# Substitutions in an antibody Fv against the Tensin-2 PTB domain

Target, the PTB domain of mouse Tensin-2: ACSVLYLTSVETESLTGPQAVAKASSAALSCSPVPVPAIVHFKVSAQGITLTDNQRKLFFRRHYPVNSITFSSTDPQDRRWTNPDGATSKIFGFVAKKPGSPWENVCHLFAELDPDQPASAIVTFITKVLLGQR

Starting antibody Fv: VH: QVQLVQSGAEVKKPGASVKVSCKASGYTFTDSFMHWVRQAPGQGLEWMGYILPAVNRKKYAQNFQDRVTMTRDTSISTAYMELSRLRSDDTAVYYCARALITEKSYGVIDYWGQGTTVTVSS VL: DIVMSQSPSSLSASVGDRVTITCKSSQSLLYKRINKYYLAWYQQKPGKSPKLLIYWASDRASGVPDRFSGSGSGTDFTLTISSLQPEDFATYYCQQQHGPYTFGQGTKLEIK

Binder residues are marked HC (heavy chain) or LC (light chain), and unmarked residues belong to the target. Numbering runs sequentially along each chain and follows no antibody scheme.

The starting site spanned several target loops and adjoining strands. CDR-H2 met acidic D85 through HC Y50, HC R57 and HC K59, and covered L113 with HC L52 and HC V55. CDR-H3 lay against V34–V36, I39, W81 and P84, while CDR-H1 touched Q55. The light chain reached L29, P84 and D85.

All structures and outcomes here were predicted by a model, without experimental confirmation. Each trial modified the incumbent, the best design so far, and was compared with it.

## 1. HC L52Y

HC L52Y was predicted to be severely damaging. The leucine in CDR-H2 had rested against L113, whereas the tyrosine variant could not be placed reliably on the target. A larger, rigid ring may have fitted this hydrophobic contact poorly.

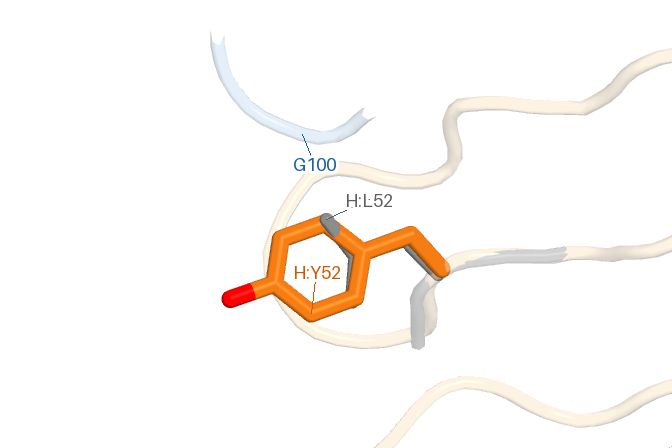
HC L52Y is shown near target G100, with the old binder laid onto the new pose, the old side chain gray, the new one orange and target residues blue. Dashes in these pictures mark polar contacts in a single prediction; only those that persist from model to model count as bonds in the text.

## 2. HC N56G/Y106G and LC R33Q/G99I

With HC N56G/Y106G and LC R33Q/G99I, predicted affinity was far lower. No dependable pose emerged. HC Y106 had packed against W81 and P84 and hydrogen-bonded to N83, so removing its ring was a plausible cost, though inseparable from the other substitutions.

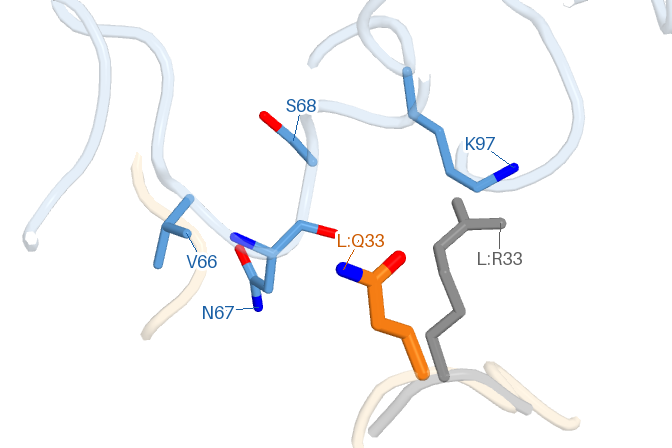
LC R33Q is shown near target V66, N67, S68 and K97, with the old binder laid onto the new pose.

## 3. HC A54Y

HC A54Y made binding much less likely, by the model. The alanine in CDR-H2 had only grazed S3 and I39, and tyrosine left the pose uncertain. There was probably too little room for an aromatic ring.

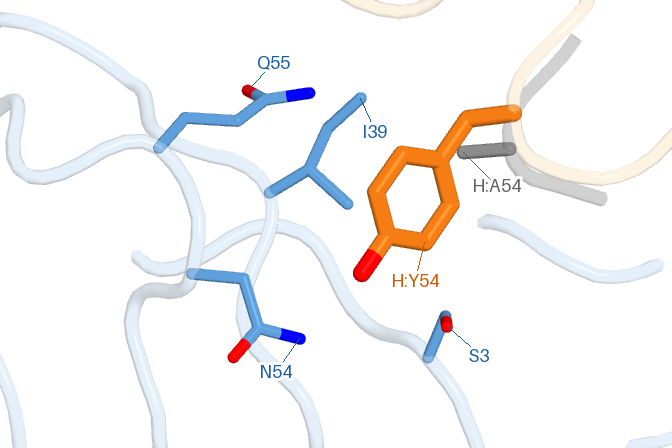
HC A54Y is shown with target S3, I39, N54 and Q55.

## 4. HC R57F

Predicted affinity fell sharply with HC R57F. This CDR-H2 arginine had formed a salt bridge with D85 and a hydrogen bond to N83. A phenyl ring can supply neither, which may explain why no convincing complex was found.

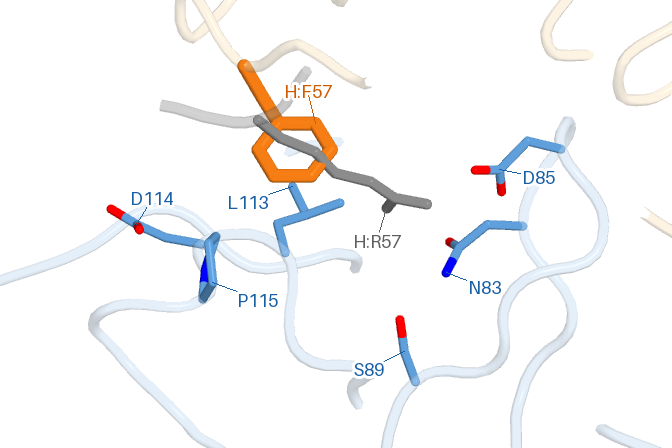
HC R57F appears beside target N83, D85 and L113.

## 5. HC F33Y/E103T/Y106R and LC G99I

HC F33Y/E103T/Y106R with LC G99I was predicted to be strongly damaging. In CDR-H3, HC E103 had lain along V34–V36 and HC Y106 against W81 and P84; the other two positions had made little or no contact. Disturbed CDR-H3 packing was a possible cause, but the variant gave no trustworthy structure to inspect.

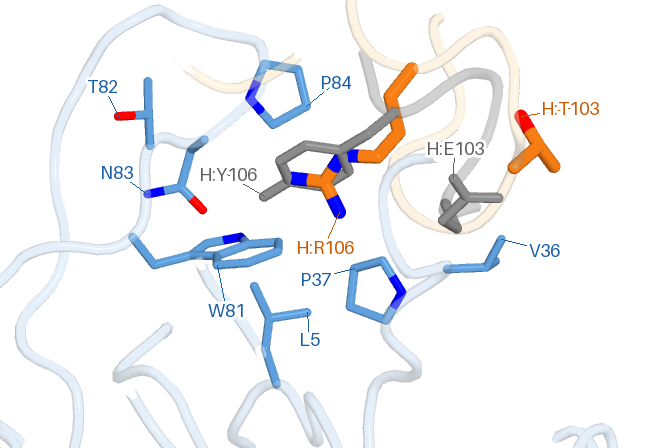
HC E103T/Y106R is shown with target V36, P37, W81 and P84.

## 6. HC D31N/I101W/E103D and LC H98S

HC D31N/I101W/E103D with LC H98S was predicted to be advantageous and became the incumbent. HC I101 had touched I39 and made a backbone hydrogen bond to K57. Tryptophan instead spanned L5, N83, P84 and L113, while neighbouring HC T102 settled against P37 and A38. HC R57 gained a hydrogen bond to the L113 backbone.

HC N31 and HC D103 made lighter contacts than their predecessors, and LC S98 stayed peripheral. The broad indole, bridging a largely nonpolar patch, was therefore a plausible contributor, although it was not tested alone.

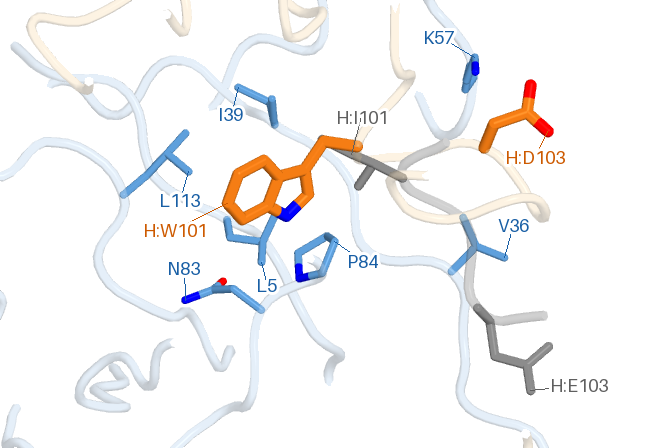
HC I101W/E103D is shown among target L5, V36, I39, P84 and L113.

## 7. HC R57K

HC R57K lowered predicted affinity. Lysine kept the contact with P115 but lost the D85 salt bridge and the hydrogen bond to the L113 backbone. HC W101 also lost contact with N83 and L113. Because the charge was unchanged, arginine's reach and forked hydrogen-bonding group probably mattered.

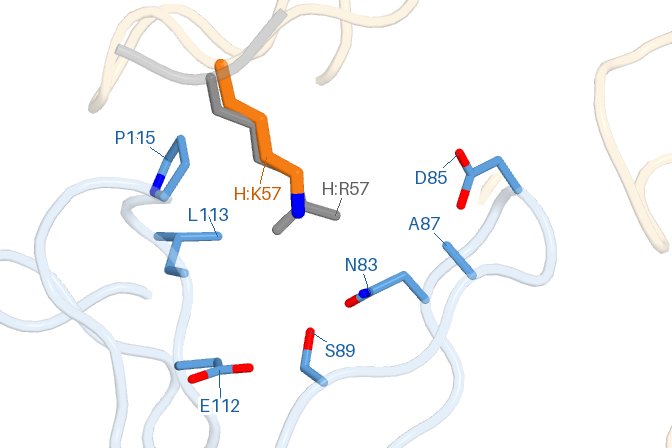
HC R57K appears with target D85, L113 and P115.

## 8. HC A54V and LC Y31F/I34R/Y38R

HC A54V with LC Y31F/I34R/Y38R was predicted to be tolerated, with no clear gain, so the incumbent stayed. HC V54 reached I39, and in CDR-L1, LC R38 hydrogen-bonded to the backbone of N83 and P84. LC R34 kept the V34 contact, while LC F31 still touched T82 but no longer bonded to it. Elsewhere, HC R57 lost its bond to L113 and HC K59 its salt bridge with D85. Gains and losses may have cancelled.

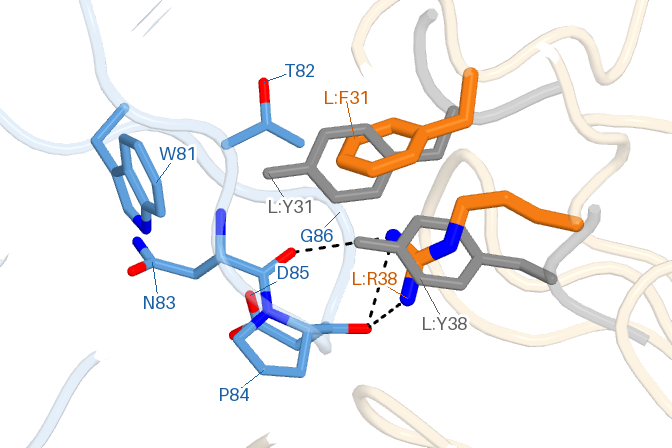
LC Y31F/Y38R is shown along target W81–G86.

## 9. HC A54V/L100S/Y106Q and LC Y31F

Predicted affinity was higher with HC A54V/L100S/Y106Q and LC Y31F, and all four were carried forward. HC V54 fitted against S3, which alanine had only brushed. HC Q106 gave up the tyrosine's close packing and its bond to W81, LC F31 lost the bond to T82, and HC S100, like the leucine, had no lasting contact.

New contacts joined HC N31 to Q55, HC V55 to L113 and HC W101 to D85. A better overall fit may have outweighed the losses, but no single substitution could be credited.

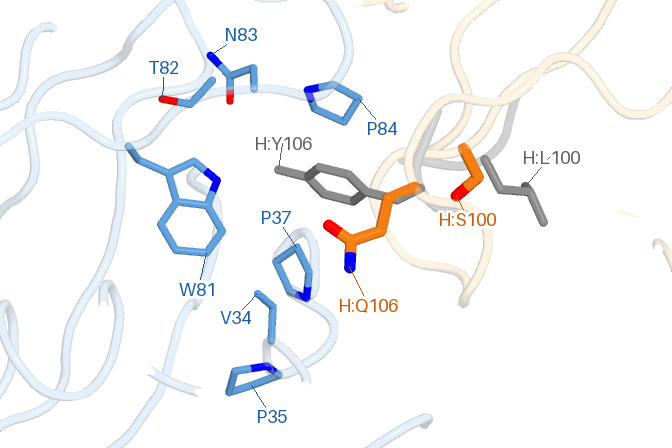
HC L100S/Y106Q is shown with target P35, P37, W81 and P84.

## 10. HC N56G and LC R33G/Y38R/S98K

By the model, the variant carrying HC N56G and LC R33G/Y38R/S98K was far less likely to bind. LC R33 had lain against V34 and W81 and bonded to the T82 backbone; glycine retained none of this. LC R38 lacked the tyrosine's bond to N83, and CDR-H2 lost packing against L113. Weakening both regions together probably contributed.

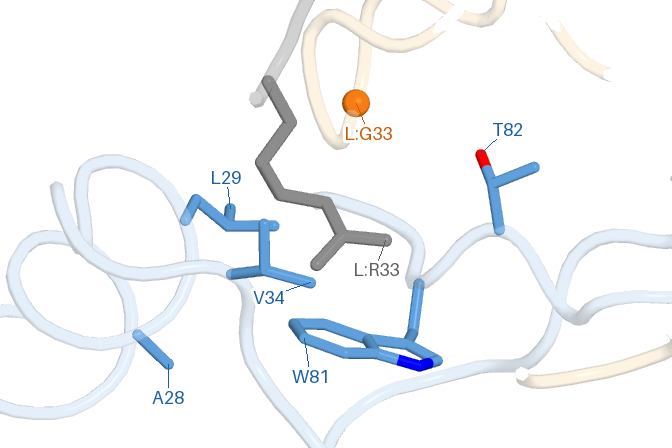
LC R33G appears beside target V34, W81 and T82.

## 11. HC V54A/W101I and LC F31Y/S98H

HC V54A/W101I with LC F31Y/S98H restored four starting residues and was predicted to be very damaging. HC I101 touched only I39, leaving the patch around L5, P84 and L113, and HC A54 lost S3. LC Y31 regained its bond to T82, which apparently could not compensate for the lost packing.

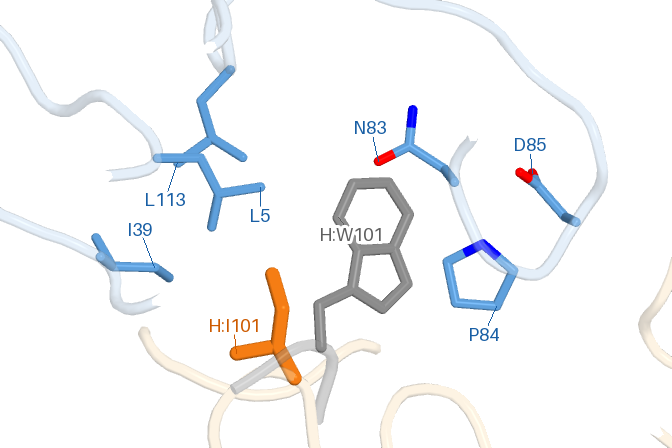
HC W101I is shown with target L5, I39, P84 and L113.

## 12. HC W101I/D103T and LC R33G/S98K

HC W101I/D103T with LC R33G/S98K gave much lower predicted affinity. Isoleucine reached I39 and P84 but not L5 or L113, glycine lost W81 and T82, and HC R57 disengaged from L113 and P115. The other two positions stayed marginal, suggesting that losing the tryptophan and arginine side chains mattered more.

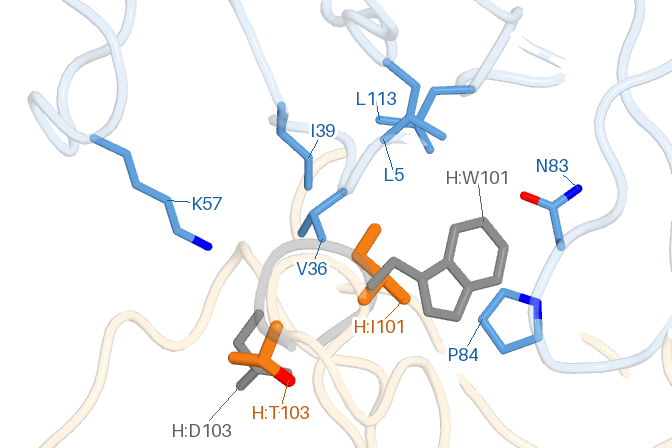
HC W101I/D103T is shown among target L5, V36, I39, K57 and P84.

## 13. HC R57K and LC R33G/Y38V/Q97A

Binding was far less likely, by the model, with HC R57K and LC R33G/Y38V/Q97A. The replaced residues had hydrogen-bonded to the target backbone at L113, T82, N83 and P84, respectively. Such bonds demand precise geometry, and disturbing them together may explain why the model found no reliable placement.

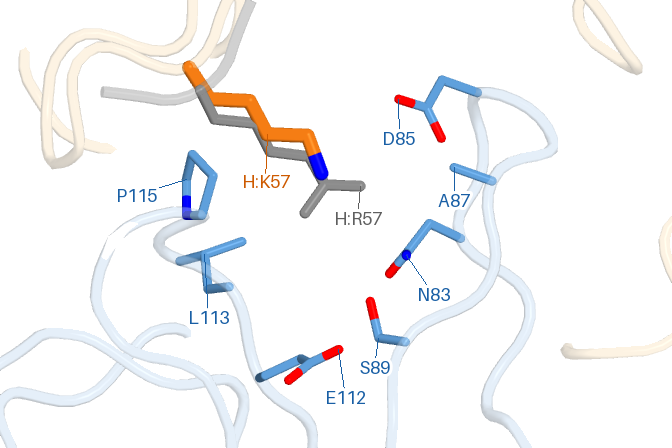
HC R57K is shown near target E112, L113 and P115.

## 14. HC W101I/Q106A and LC S98L/G99I

HC W101I/Q106A with LC S98L/G99I was predicted to be damaging. In CDR-L3, LC I99 gained packing and a backbone hydrogen bond with D85, while HC A106 lay against P84. However, HC I101 lacked the tryptophan's contacts with L5 and L113, and HC K59 lost its salt bridge. The additions seemed insufficient to replace these.

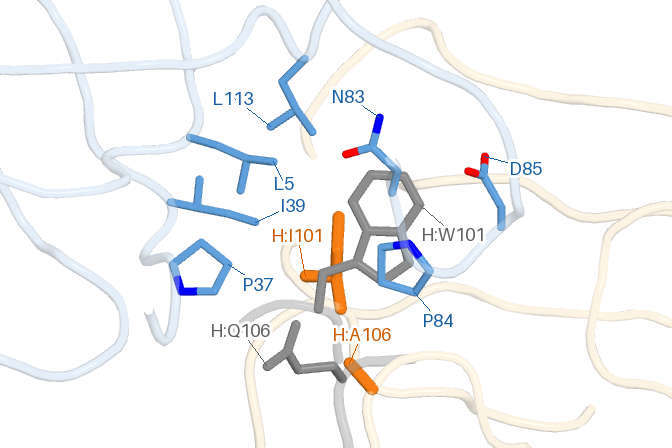
HC W101I/Q106A appears with target L5, P37, I39 and P84.

## 15. HC R57L/K104W and LC R33L/S98N

Predicted affinity dropped steeply with HC R57L/K104W and LC R33L/S98N. The complex could not be modelled with confidence. Both arginines had hydrogen-bonded to the target backbone, which leucine side chains cannot do. That seemed the likelier cost, since HC K104 and LC S98 had scarcely engaged the target.

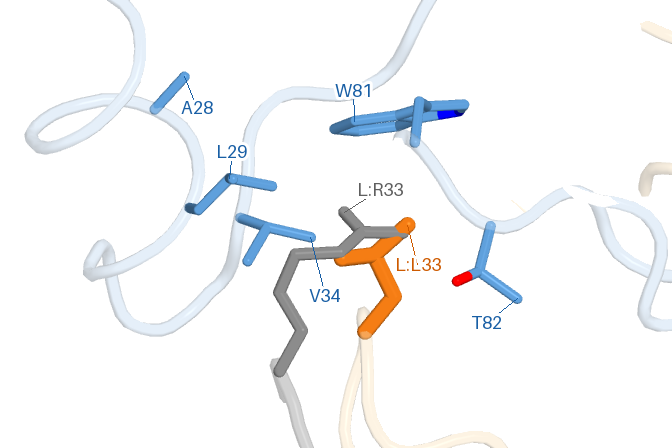
LC R33L is shown with target L29, V34, W81 and T82.

## 16. LC Y38H

LC Y38H made the design more likely to bind, by the model, and entered the incumbent. Tyrosine had bonded to the N83 backbone and pressed against P84, whereas histidine only skimmed P84. These local contacts did not explain the gain. The smaller ring may have let other residues settle, since LC F31 now reached P84 and HC N31 hydrogen-bonded to Q55.

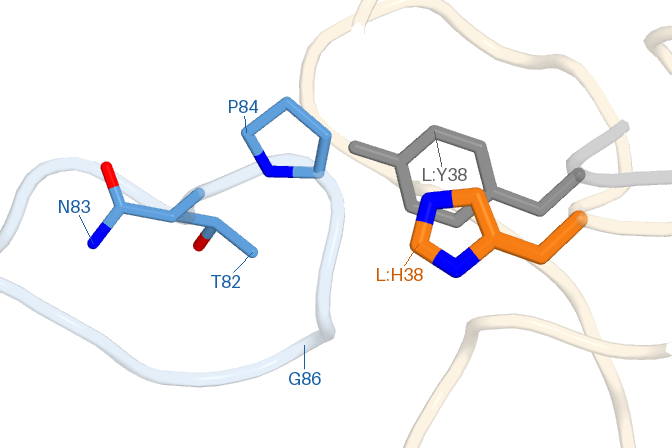
LC Y38H appears beside target T82, N83, P84 and G86.

## 17. LC H38R

LC H38R was predicted to be damaging. Arginine made only glancing contact with T82, N83 and G86, in place of histidine's light touch on P84. The heavy chain gained interactions with N54 and D85 but lost hydrogen bonds to Q55 and D116 and packing against S3. The cost therefore seemed indirect.

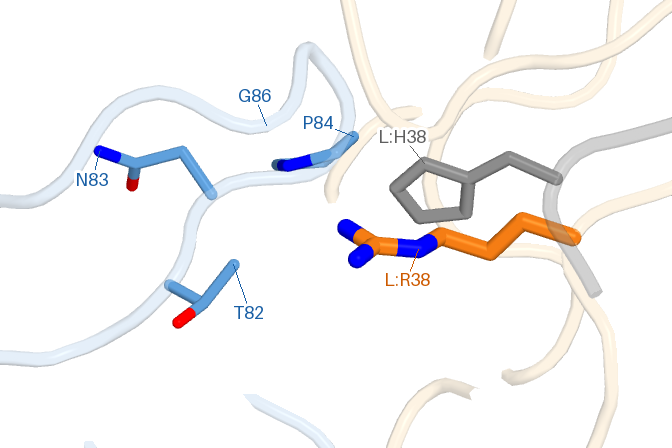
LC H38R is shown with target T82, N83, P84 and G86.

## 18. HC R57K/K104T/G107A and LC R33G

With HC R57K/K104T/G107A and LC R33G, predicted affinity was far lower. The arginines' bonds to the L113 and T82 backbones disappeared, while HC T104 and HC A107 hardly met the target. The binder shifted position, consistent with the arginines having helped to orient it.

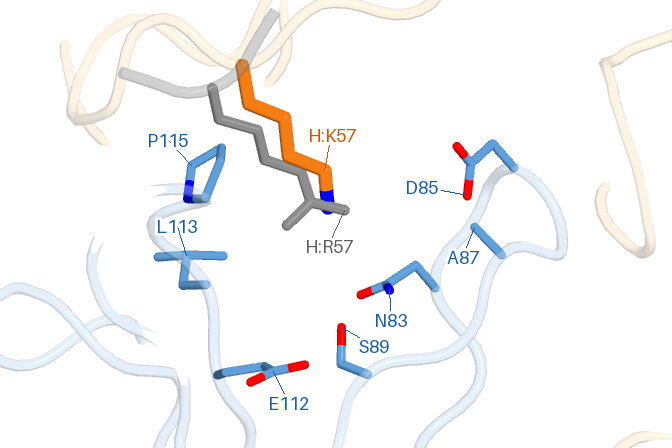
HC R57K appears among target N83, L113 and P115.

## 19. HC R57K/W101I and LC R33G/Q97A

HC R57K/W101I with LC R33G/Q97A made binding less likely, by the model. Hydrogen bonds to the backbone of L113, T82 and P84 were lost, and HC I101 retained only L5 and P84 from the tryptophan's patch. A new backbone bond between LC G33 and V34 may have offered partial compensation.

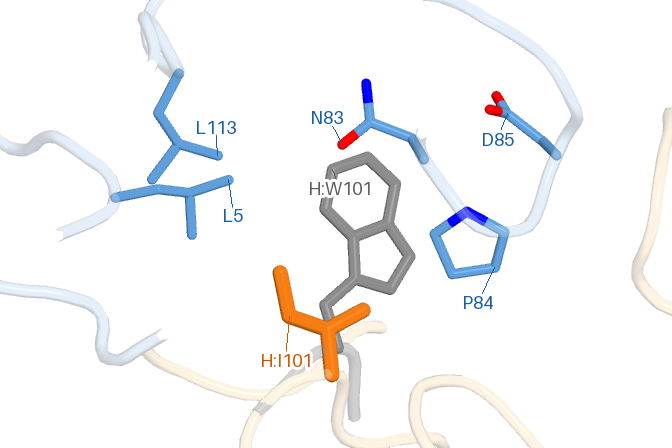
HC W101I is shown with target L5, N83, P84, D85 and L113.

## The resulting design and what the target favored

The best design came from trial 16: VH: QVQLVQSGAEVKKPGASVKVSCKASGYTFTNSFMHWVRQAPGQGLEWMGYILPVVNRKKYAQNFQDRVTMTRDTSISTAYMELSRLRSDDTAVYYCARASWTDKSQGVIDYWGQGTTVTVSS VL: DIVMSQSPSSLSASVGDRVTITCKSSQSLLFKRINKYHLAWYQQKPGKSPKLLIYWASDRASGVPDRFSGSGSGTDFTLTISSLQPEDFATYYCQQQSGPYTFGQGTKLEIK

It carried HC D31N/A54V/L100S/I101W/E103D/Y106Q and LC Y31F/Y38H/H98S. Its predicted affinity was far higher than that of the starting Fv, and its interface was modelled with confidence.

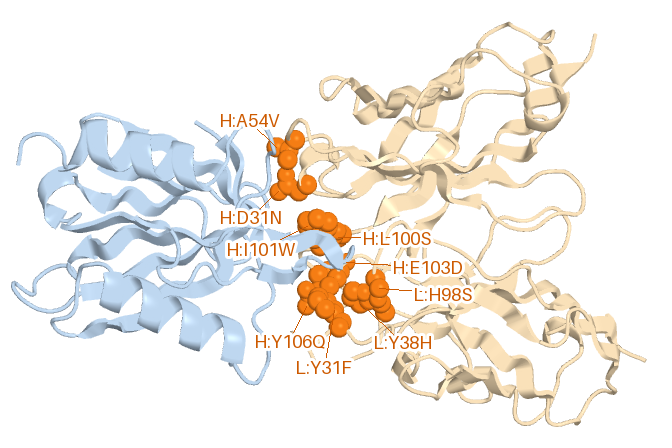
The whole complex is shown with the target pale blue, the binder pale orange and side chains that differ from the start as orange spheres.

The predictions favored a broad aromatic side chain, HC W101, bridging L5, L113 and the N83–D85 segment. Around it they favored hydrogen-bond donors that reached the target backbone: HC R57 at L113, LC R33 at T82 and LC Q97 at P84. Of these four positions, only HC R57 was tested alone, and even lysine was an inadequate replacement. The evidence for the others came from combined substitutions.

Acidic D85 was met by a hydroxyl from HC Y50 and a positive charge from HC K59, neither of which was varied. Small polar residues completed the interface, with HC N31 bonding to Q55, HC N56 to D116 and HC T102 to K57. Modest aliphatic side chains, HC L52 and HC V54, suited L113 and S3, and LC H38 was preferred over tyrosine or arginine beside P84.

The predictions argued against tyrosine at HC positions 52 or 54, against replacing HC R57, and against combinations that shrank HC W101 or removed LC R33. They also gave no reason to pursue a new hydrogen bond at the expense of the fit elsewhere in the interface.